Mutations in a minibinder against a cupredoxin family copper-binding protein

The starting design was a 94-residue minibinder that could not be placed reliably on its target, a cupredoxin family copper-binding protein from Alphaproteobacteria. The effects of each sequence change, like the structures themselves, were computed rather than measured.

Target sequence: MVTVASVTRAAAPPAAAAVRIDNFTFKDPVVTVKPGTTVTWTNGDDIPHTVVSKDGAFKSKVLDTGDRFSFTFAKPGKFGYYCSLHPHMTGTIIVRA

Starting sequence: GRPIMLGIKQLGDGPLISLYMFDNELYISIVPPEPEEKYEKHLKKYLPKDPKKREIYKKIEKEFEEFVKKNKNLEEAKKFLKKLGEKYLKELLQ

Structure prediction before any mutation:
């Protein structure tokens, strides 16, 4: 009898990372995560912002102060993104094991 | 770097179009209309504090206002505002 396989183990907490939007900047602008990580952006500015991928994989609504947007990165790669309202605001999520 | 607001106007009943400078480069921002009080309060935070740049801001605002009175086309407004910023860029960088 395989006792280890028959026991329900608690799932590991989902991998999570946070990006703060502050002073027209993504903080940190380059973030490295493992596959399966959910990244959450929070707008800390008193001006609206967006989070839009350069490759079309995700596009947030307009994020007002305190609003959040999340995306789960399943596959390795480098994923550039920007604020469509303020084009100088750019960031990158690097996904690797 | 900190953004410096150089001009903003609403295009008819449509979006707010603004010109700002960040790291000595010019950018155009387009945002949905929001309650006027909300954006005006926040934008004052980014107005130029230097008297010379405040005068340039006033010139840009006046010229853009005159354009928008006659033309509500978004792409034309973006192009005009960018050219207007470039007209004053050297003075802005002093």
């Amino acid at each position: 009898m395989v006792t280890v396989a028959s026991v329900t183990r608690a799932a590991a907490p989902p991998a999570a990372a946070a990006v703060r939007i502050d002073n027209f900047t993504f903080k940190d602008p380059v973030v490295t995560v493992k596959p399966g990580t959910t990244v959450t952006w929070t707008n800390g500015d008193d001006i609206p912002h967006t989070v839009v991928s350069k490759d079309g994989a995700f596009k947030s609504k307009v994020l007002d102060t305190g609003d959040r947007f999340s995306f789960t990165f399943a596959k390795p790669g480098k994923f550039g993104y920007y604020c469509s309202l303020h084009p100088h605001m750019t960031g990158t999520i690097i996904v690797r094991a | 770097g900190r953004p410096i607001m150089l001009g903003i106007k609403q295009l008819g009943d449509g979006p707010l179009i603004s010109l700002y400078m960040f790291d000595n480069e010019l950018y155009i921002s387009i945002v949905p209309p929001e309650p006027e009080e909300k954006y005006e309060k926040h934008l004052k935070k980014y107005l130029p504090k230097d008297p010379k740049k405040r005068e340039i801001y006033k010139k840009i605002e006046k010229e853009f206002e005159e354009f928008v009175k006659k033309n509500k086309n978004l792409e034309e407004a973006k192009k005009f505002l960018k050219k207007l910023g470039e007209k004053y860029l050297k003075e802005l960088l002093q």

Each design was made from, and compared with, the best one so far, called the reference. Residues belong to the binder unless marked as the target's.

The first design combined F22Y in strand 2 with I28V in strand 3. Like every residue in the starting design, neither original had assignable contacts. With these mutations, binding was predicted to be comparable, and the reference stood. Tyr22 lay against target His88 and Val28 grazed target Pro87, with no evident benefit from these conservative changes.

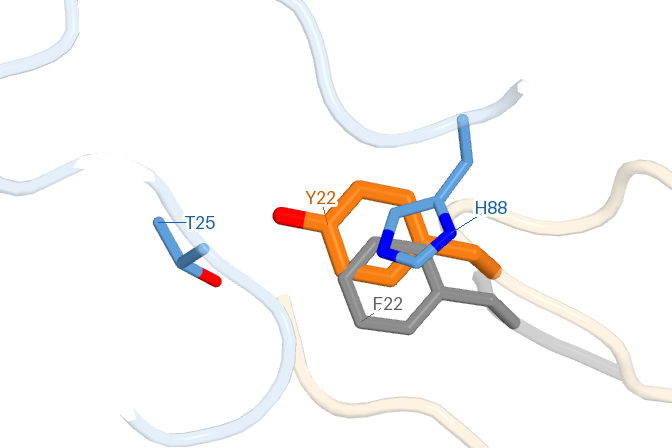
F22Y is shown with the old side chain in gray, the new one in orange, and target Thr25 and His88 in blue. These views use one predicted model apiece and draw its polar contacts as dashes; the text counts only contacts that most of the models share.

R2P put proline in the N-terminal loop, and S29V removed a hydroxyl from strand 3. This variant was expected to bind worse than the reference. Its placement remained uncertain, so no contact could explain the decline.

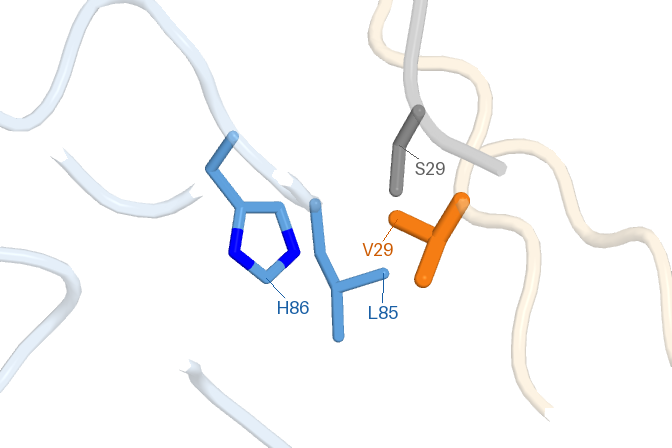
S29V is shown with target Leu85 and His86.

Y20E exchanged an aromatic ring in strand 2 for an acid, while H42S shortened a side chain in helix 1. The pair impaired predicted binding. No dependable arrangement emerged to show whether the loss of either ring was responsible.

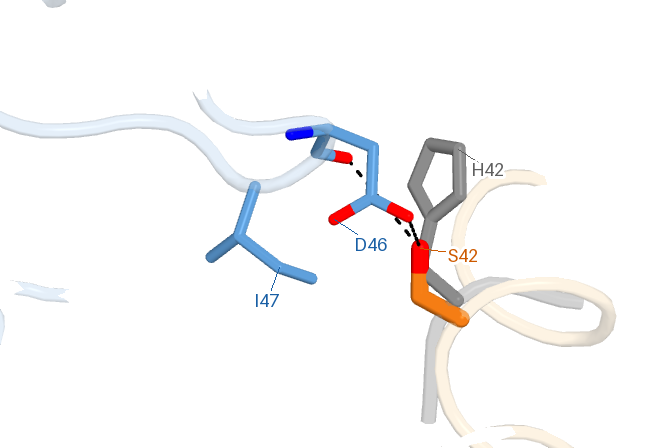
H42S is shown with target Asp46 and Ile47.

Y20L placed an aliphatic side chain at the same strand position, and L47K added a charge to a loop. These mutations seemed to hurt modelled binding. The binder again lacked a settled position, leaving the cause unknown.

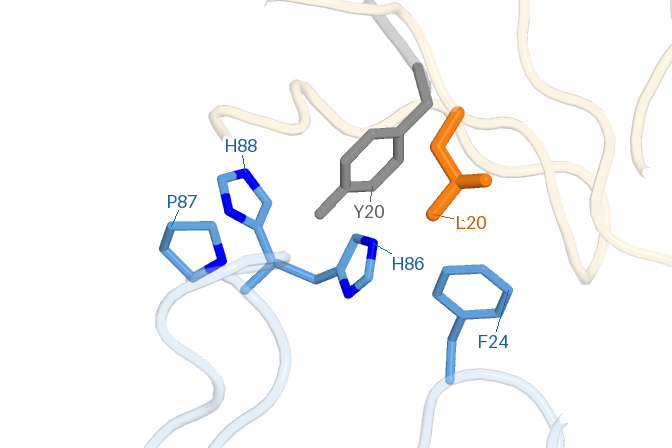
Y20L is shown with target Phe24, His86, Pro87 and His88.

F22S removed a ring from strand 2, and K38Y added one to helix 1. When they were introduced into the reference, computed binding declined. The complex was too uncertain to interpret.

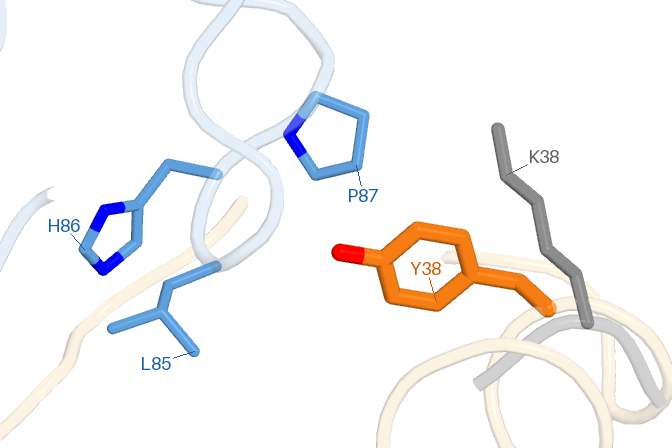
K38Y is shown with target Leu85, His86 and Pro87, with the old binder laid onto the new pose.

F22K put a lysine in strand 2, alongside H42A in helix 1. The binder was predicted to be on par with the reference, which was retained. With neither design reliably docked, this said little about what the positions would tolerate within an interface.

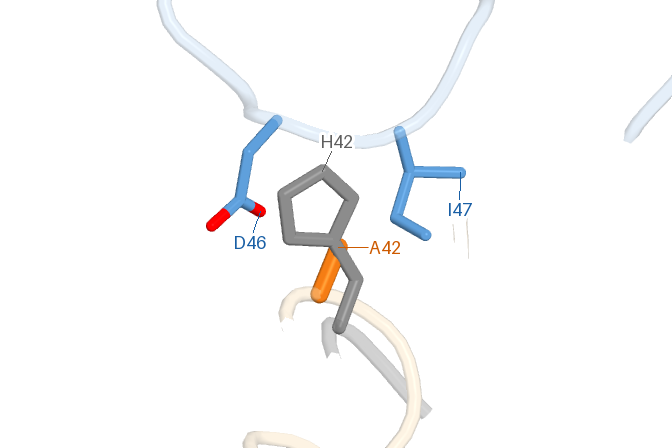
H42A is shown with target Asp46 and Ile47.

L11V shortened a side chain in strand 1, and P35E replaced a proline in helix 1. With both made, binding was predicted to be better, and this design became the reference. Glu35 rested against target Val62, whereas Val11 made no consistent contact. Glutamate may have offered more reach or backbone freedom than proline, although an indirect effect of Val11 was also possible.

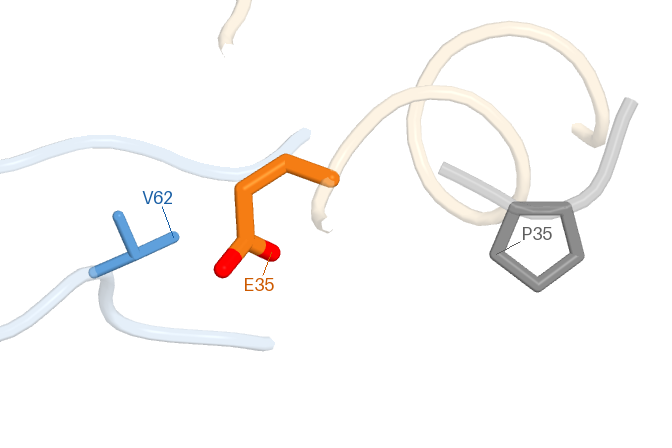
P35E is shown with target Val62, with the old binder laid onto the new pose.

The next design carried P3F and S18Q. Pro3 in strand 1 had touched target Phe24, while Ser18 in strand 2 had no regular partner. The variant was expected to bind far better and became the reference. Phe3 lay against both target Phe24 and His86, and Gln18 hydrogen-bonded to the backbone of target Leu85. Elsewhere, Ser29 met target Pro87 and Tyr39 met target Pro48, while the Gly1 backbone lost a hydrogen bond to target Asn23. The larger ring plausibly suited the target's aromatic patch, and the longer amide could reach backbone that serine could not, but their shares were not separated.

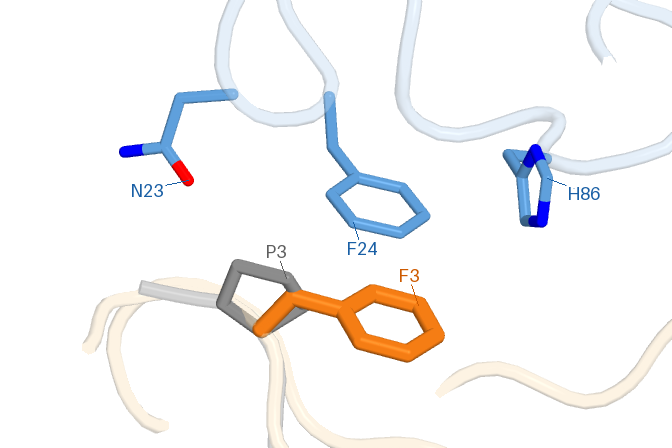
P3F is shown with target Asn23, Phe24 and His86.

R2K and G7A altered loop residue Arg2, which had brushed target Asn23 and Thr25, and Gly7 in strand 1, which had no lasting contact. When they entered the reference, predicted binding improved, and both were carried forward. Neither new residue engaged the target consistently, but Gly1 regained its bond to target Asn23 and Tyr20 settled against target Pro87. The benefit was probably indirect, perhaps from a stiffer strand or a repositioned N-terminus.

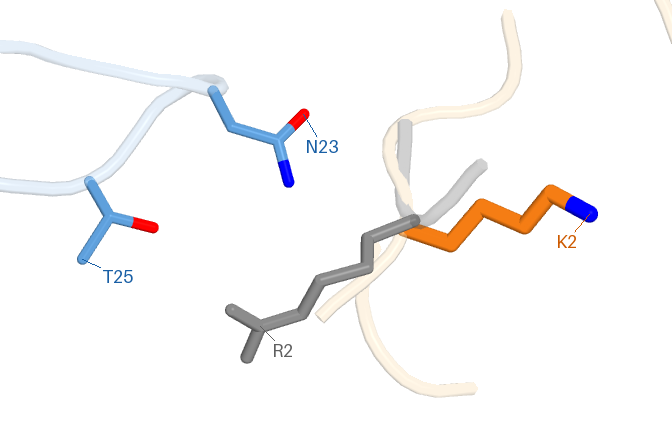
R2K is shown with target Asn23 and Thr25.

F3I replaced the ring touching target Phe24 and His86. E35R reversed the charge of a residue that lay against target Pro48 and Val62, near the similarly charged target Asp64. The binder was predicted to be far looser than the reference. Arg35 formed a salt bridge with target Asp64 but left target Pro48, and Ile3 kept only target Phe24. The lost packing may have outweighed the improved charge pairing.

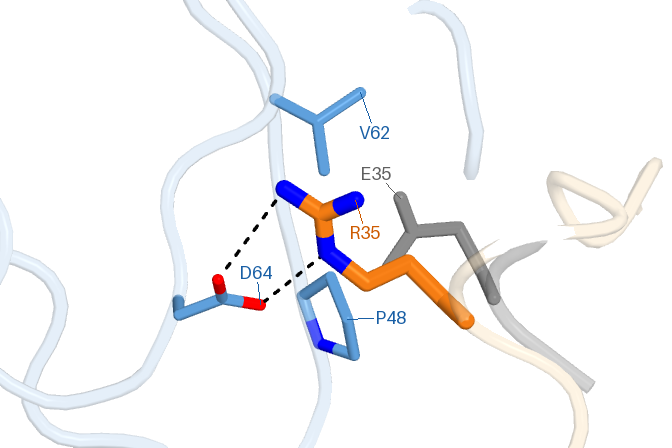
E35R is shown with target Pro48, Val62 and Asp64.

Y20I was paired with K45H. Tyr20 had covered target His86, Pro87 and His88, hydrogen-bonding to the last, and Lys45 in helix 1 had formed a salt bridge with target Asp46. With these mutations, binding was predicted to be far poorer. The binder could no longer be placed reliably, possibly because both its sheet and its helix had lost an anchor.

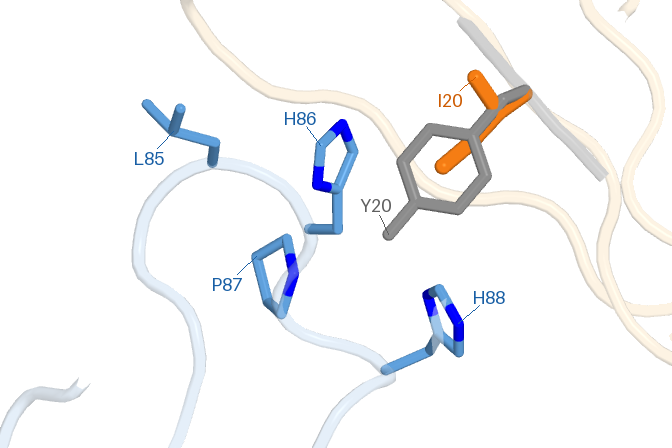
Y20I is shown with target Leu85 through His88, with the variant laid onto the earlier design's pose.

F3I and F22S removed rings that shared target Phe24, with Phe3 also touching target His86 and Phe22 target His88. The variant was expected to bind far worse. Ile3 retained only target Phe24, and Ser22 only target His88. Gly1 traded its backbone bond to target Asn23 for bonds to target Phe24, Thr25 and His88, and Tyr46 stopped packing against target Asp46. The new hydrogen bonds apparently could not replace the aromatic packing.

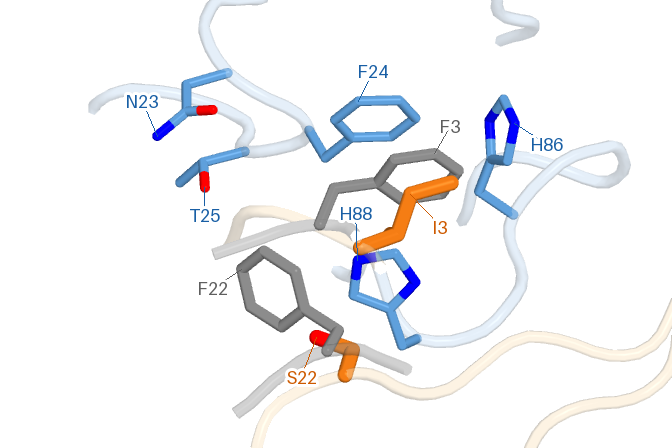
F22S and F3I are shown with target Asn23, Phe24, Thr25, His86 and His88.

K38Q and Y39R changed neighbors in helix 1. Lys38 had touched target Pro48, while Tyr39 had covered target Ile47 and Pro48 and hydrogen-bonded to target His86. The pair greatly impaired predicted binding. Gln38 kept its contact and added a hydrogen bond to target Asp64, whereas Arg39 held target His86 but left the nonpolar residues. Glu35 and His42 gained packing, but hydrogen bonds from Ser29 to target Leu85 and from His42 to target Asp46 disappeared. Arginine may have reproduced tyrosine's polar role without its fit to the hydrophobic surface.

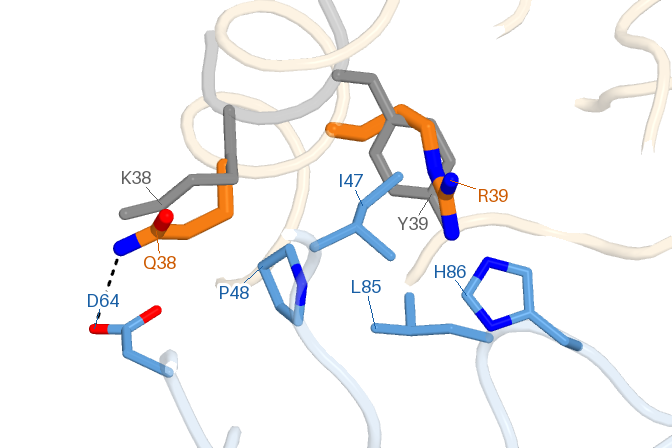
Y39R and K38Q are shown with target Ile47, Pro48, Asp64, Leu85 and His86, with the old binder laid onto the new pose.

F3K put a charge where the ring had met target Phe24 and His86, and E40K changed a helix residue with no regular target partner. These mutations seemed to hurt modelled binding severely. Neither lysine held a contact, and target Asp46 lost its hydrogen bond with His42 and its packing with Tyr46. Loss of the Phe3 ring was the simplest explanation, though it was not isolated.

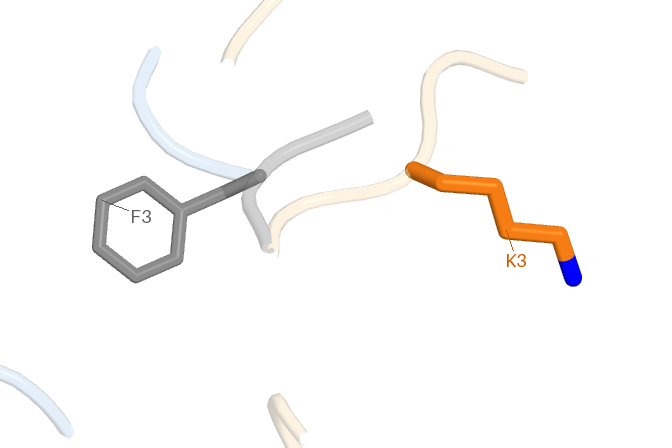
F3K is shown with the old binder laid onto the new pose and no target residue near enough to draw.

Y20A truncated the tyrosine covering target His86, Pro87 and His88, and V31L enlarged a strand 3 residue that had grazed target Leu85. When both were introduced, computed binding declined sharply. The binder's position became uncertain, as it had with Y20I, consistent with an anchoring role for Tyr20.

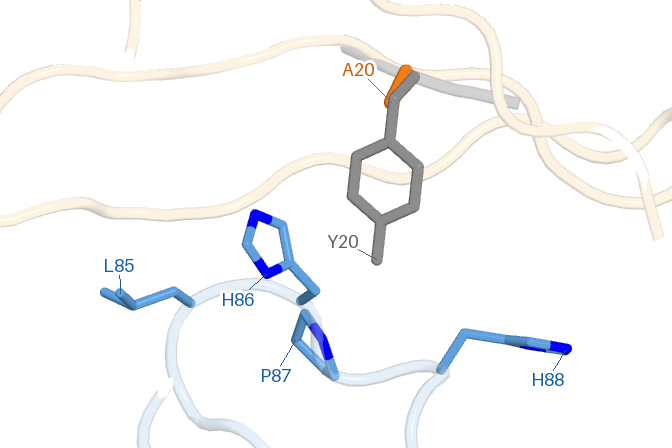
Y20A is shown with target Leu85 through His88.

E35F replaced the acid beside target Pro48, Val62 and Asp64, and H42L replaced a histidine hydrogen-bonded to target Asp46. The binder was predicted to be much looser than the reference. Phe35 kept the packing against target Pro48 and Val62, and Leu42 touched target Asp46 and Ile47 without the hydrogen bond. Tyr39 also left target Pro48. A nonpolar group beside the target carboxylate may have been costly, or the new ring may have displaced Tyr39.

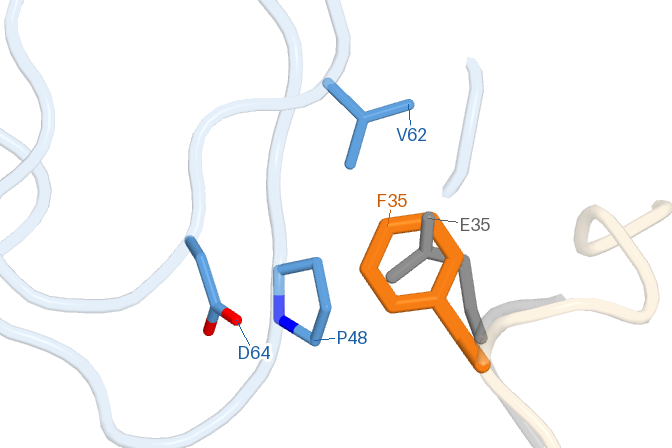
E35F is shown with target Pro48, Val62 and Asp64.

G1T changed the residue whose backbone bonded to target Asn23. Y46F removed the hydroxyl from a helix tyrosine that lay against target Phe24, Asp46 and Ile47 and hydrogen-bonded to that aspartate. With both made, binding was predicted to be poorer. Thr1 only brushed target Asn23, and Phe46 kept target Phe24 and Ile47, while Lys45 gained packing against target Asp46. Either missing hydrogen bond could have accounted for the decline.

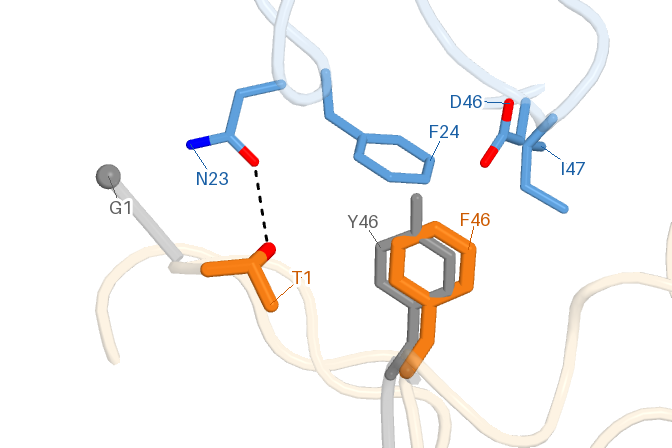
Y46F and G1T are shown with target Asn23, Phe24, Asp46 and Ile47.

Y20F removed the hydroxyl from the tyrosine bonded to target His88, and K45M removed the charge paired with target Asp46. The variant was expected to bind far worse. Phe20 touched only target His88, and Met45 lay against target Asp46 without a salt bridge. His42 shifted its hydrogen bond to that aspartate's backbone, Tyr46 lost its packing there, and Glu35 no longer sat near target Asp64. Similar bulk apparently did not substitute for the polar groups at one or both positions.

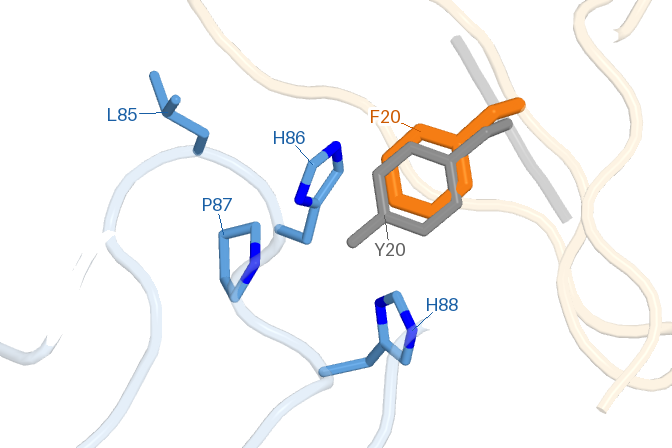
Y20F is shown with target Leu85 through His88.

The best design overall carried R2K, P3F, G7A, L11V, S18Q and P35E. It was predicted to bind far better than the starting design, through a confidently modelled interface.

Final sequence: GKFIMLAIKQVGDGPLIQLYMFDNELYISIVPPEEEEKYEKHLKKYLPKDPKKREIYKKIEKEFEEFVKKNKNLEEAKKFLKKLGEKYLKELLQ

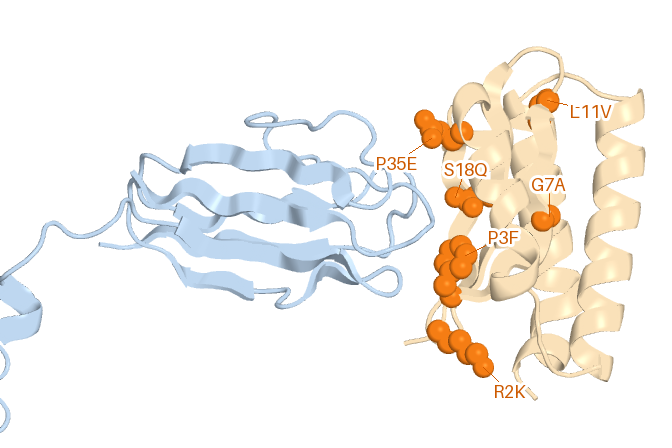
The final complex is shown with the target in pale blue, the binder in pale orange, and side chains that differ from the start as orange spheres.

Against this site, formed mostly by loops, the predictions favored an aromatic face on the binder's strands. Phe3 and Phe22 shared target Phe24, Tyr20 covered target His86 through His88 and supplied a hydrogen bond, and Tyr27 adjoined target His88. Polar side chains at Gln18 and Ser29 engaged the backbone of target Leu85, while the Gly1 backbone held target Asn23. On the helix, the favored arrangement set Glu35 and Lys38 against target Pro48, and the rings of Tyr39 and Tyr46 against target Ile47. It surrounded target Asp46 with hydrogen bonds from His42 and Tyr46 and the positive charge of Lys45.

Because mutations came in pairs, these individual roles remained inferences. Taken together, the predictions argued against removing the rings at binder positions 3, 20, 22 and 39, the Tyr20 hydroxyl, or the polar partners of target Asp46. They favored preserving that packing and bonding over trading it for a new salt bridge or hydrogen bond to target Asp64.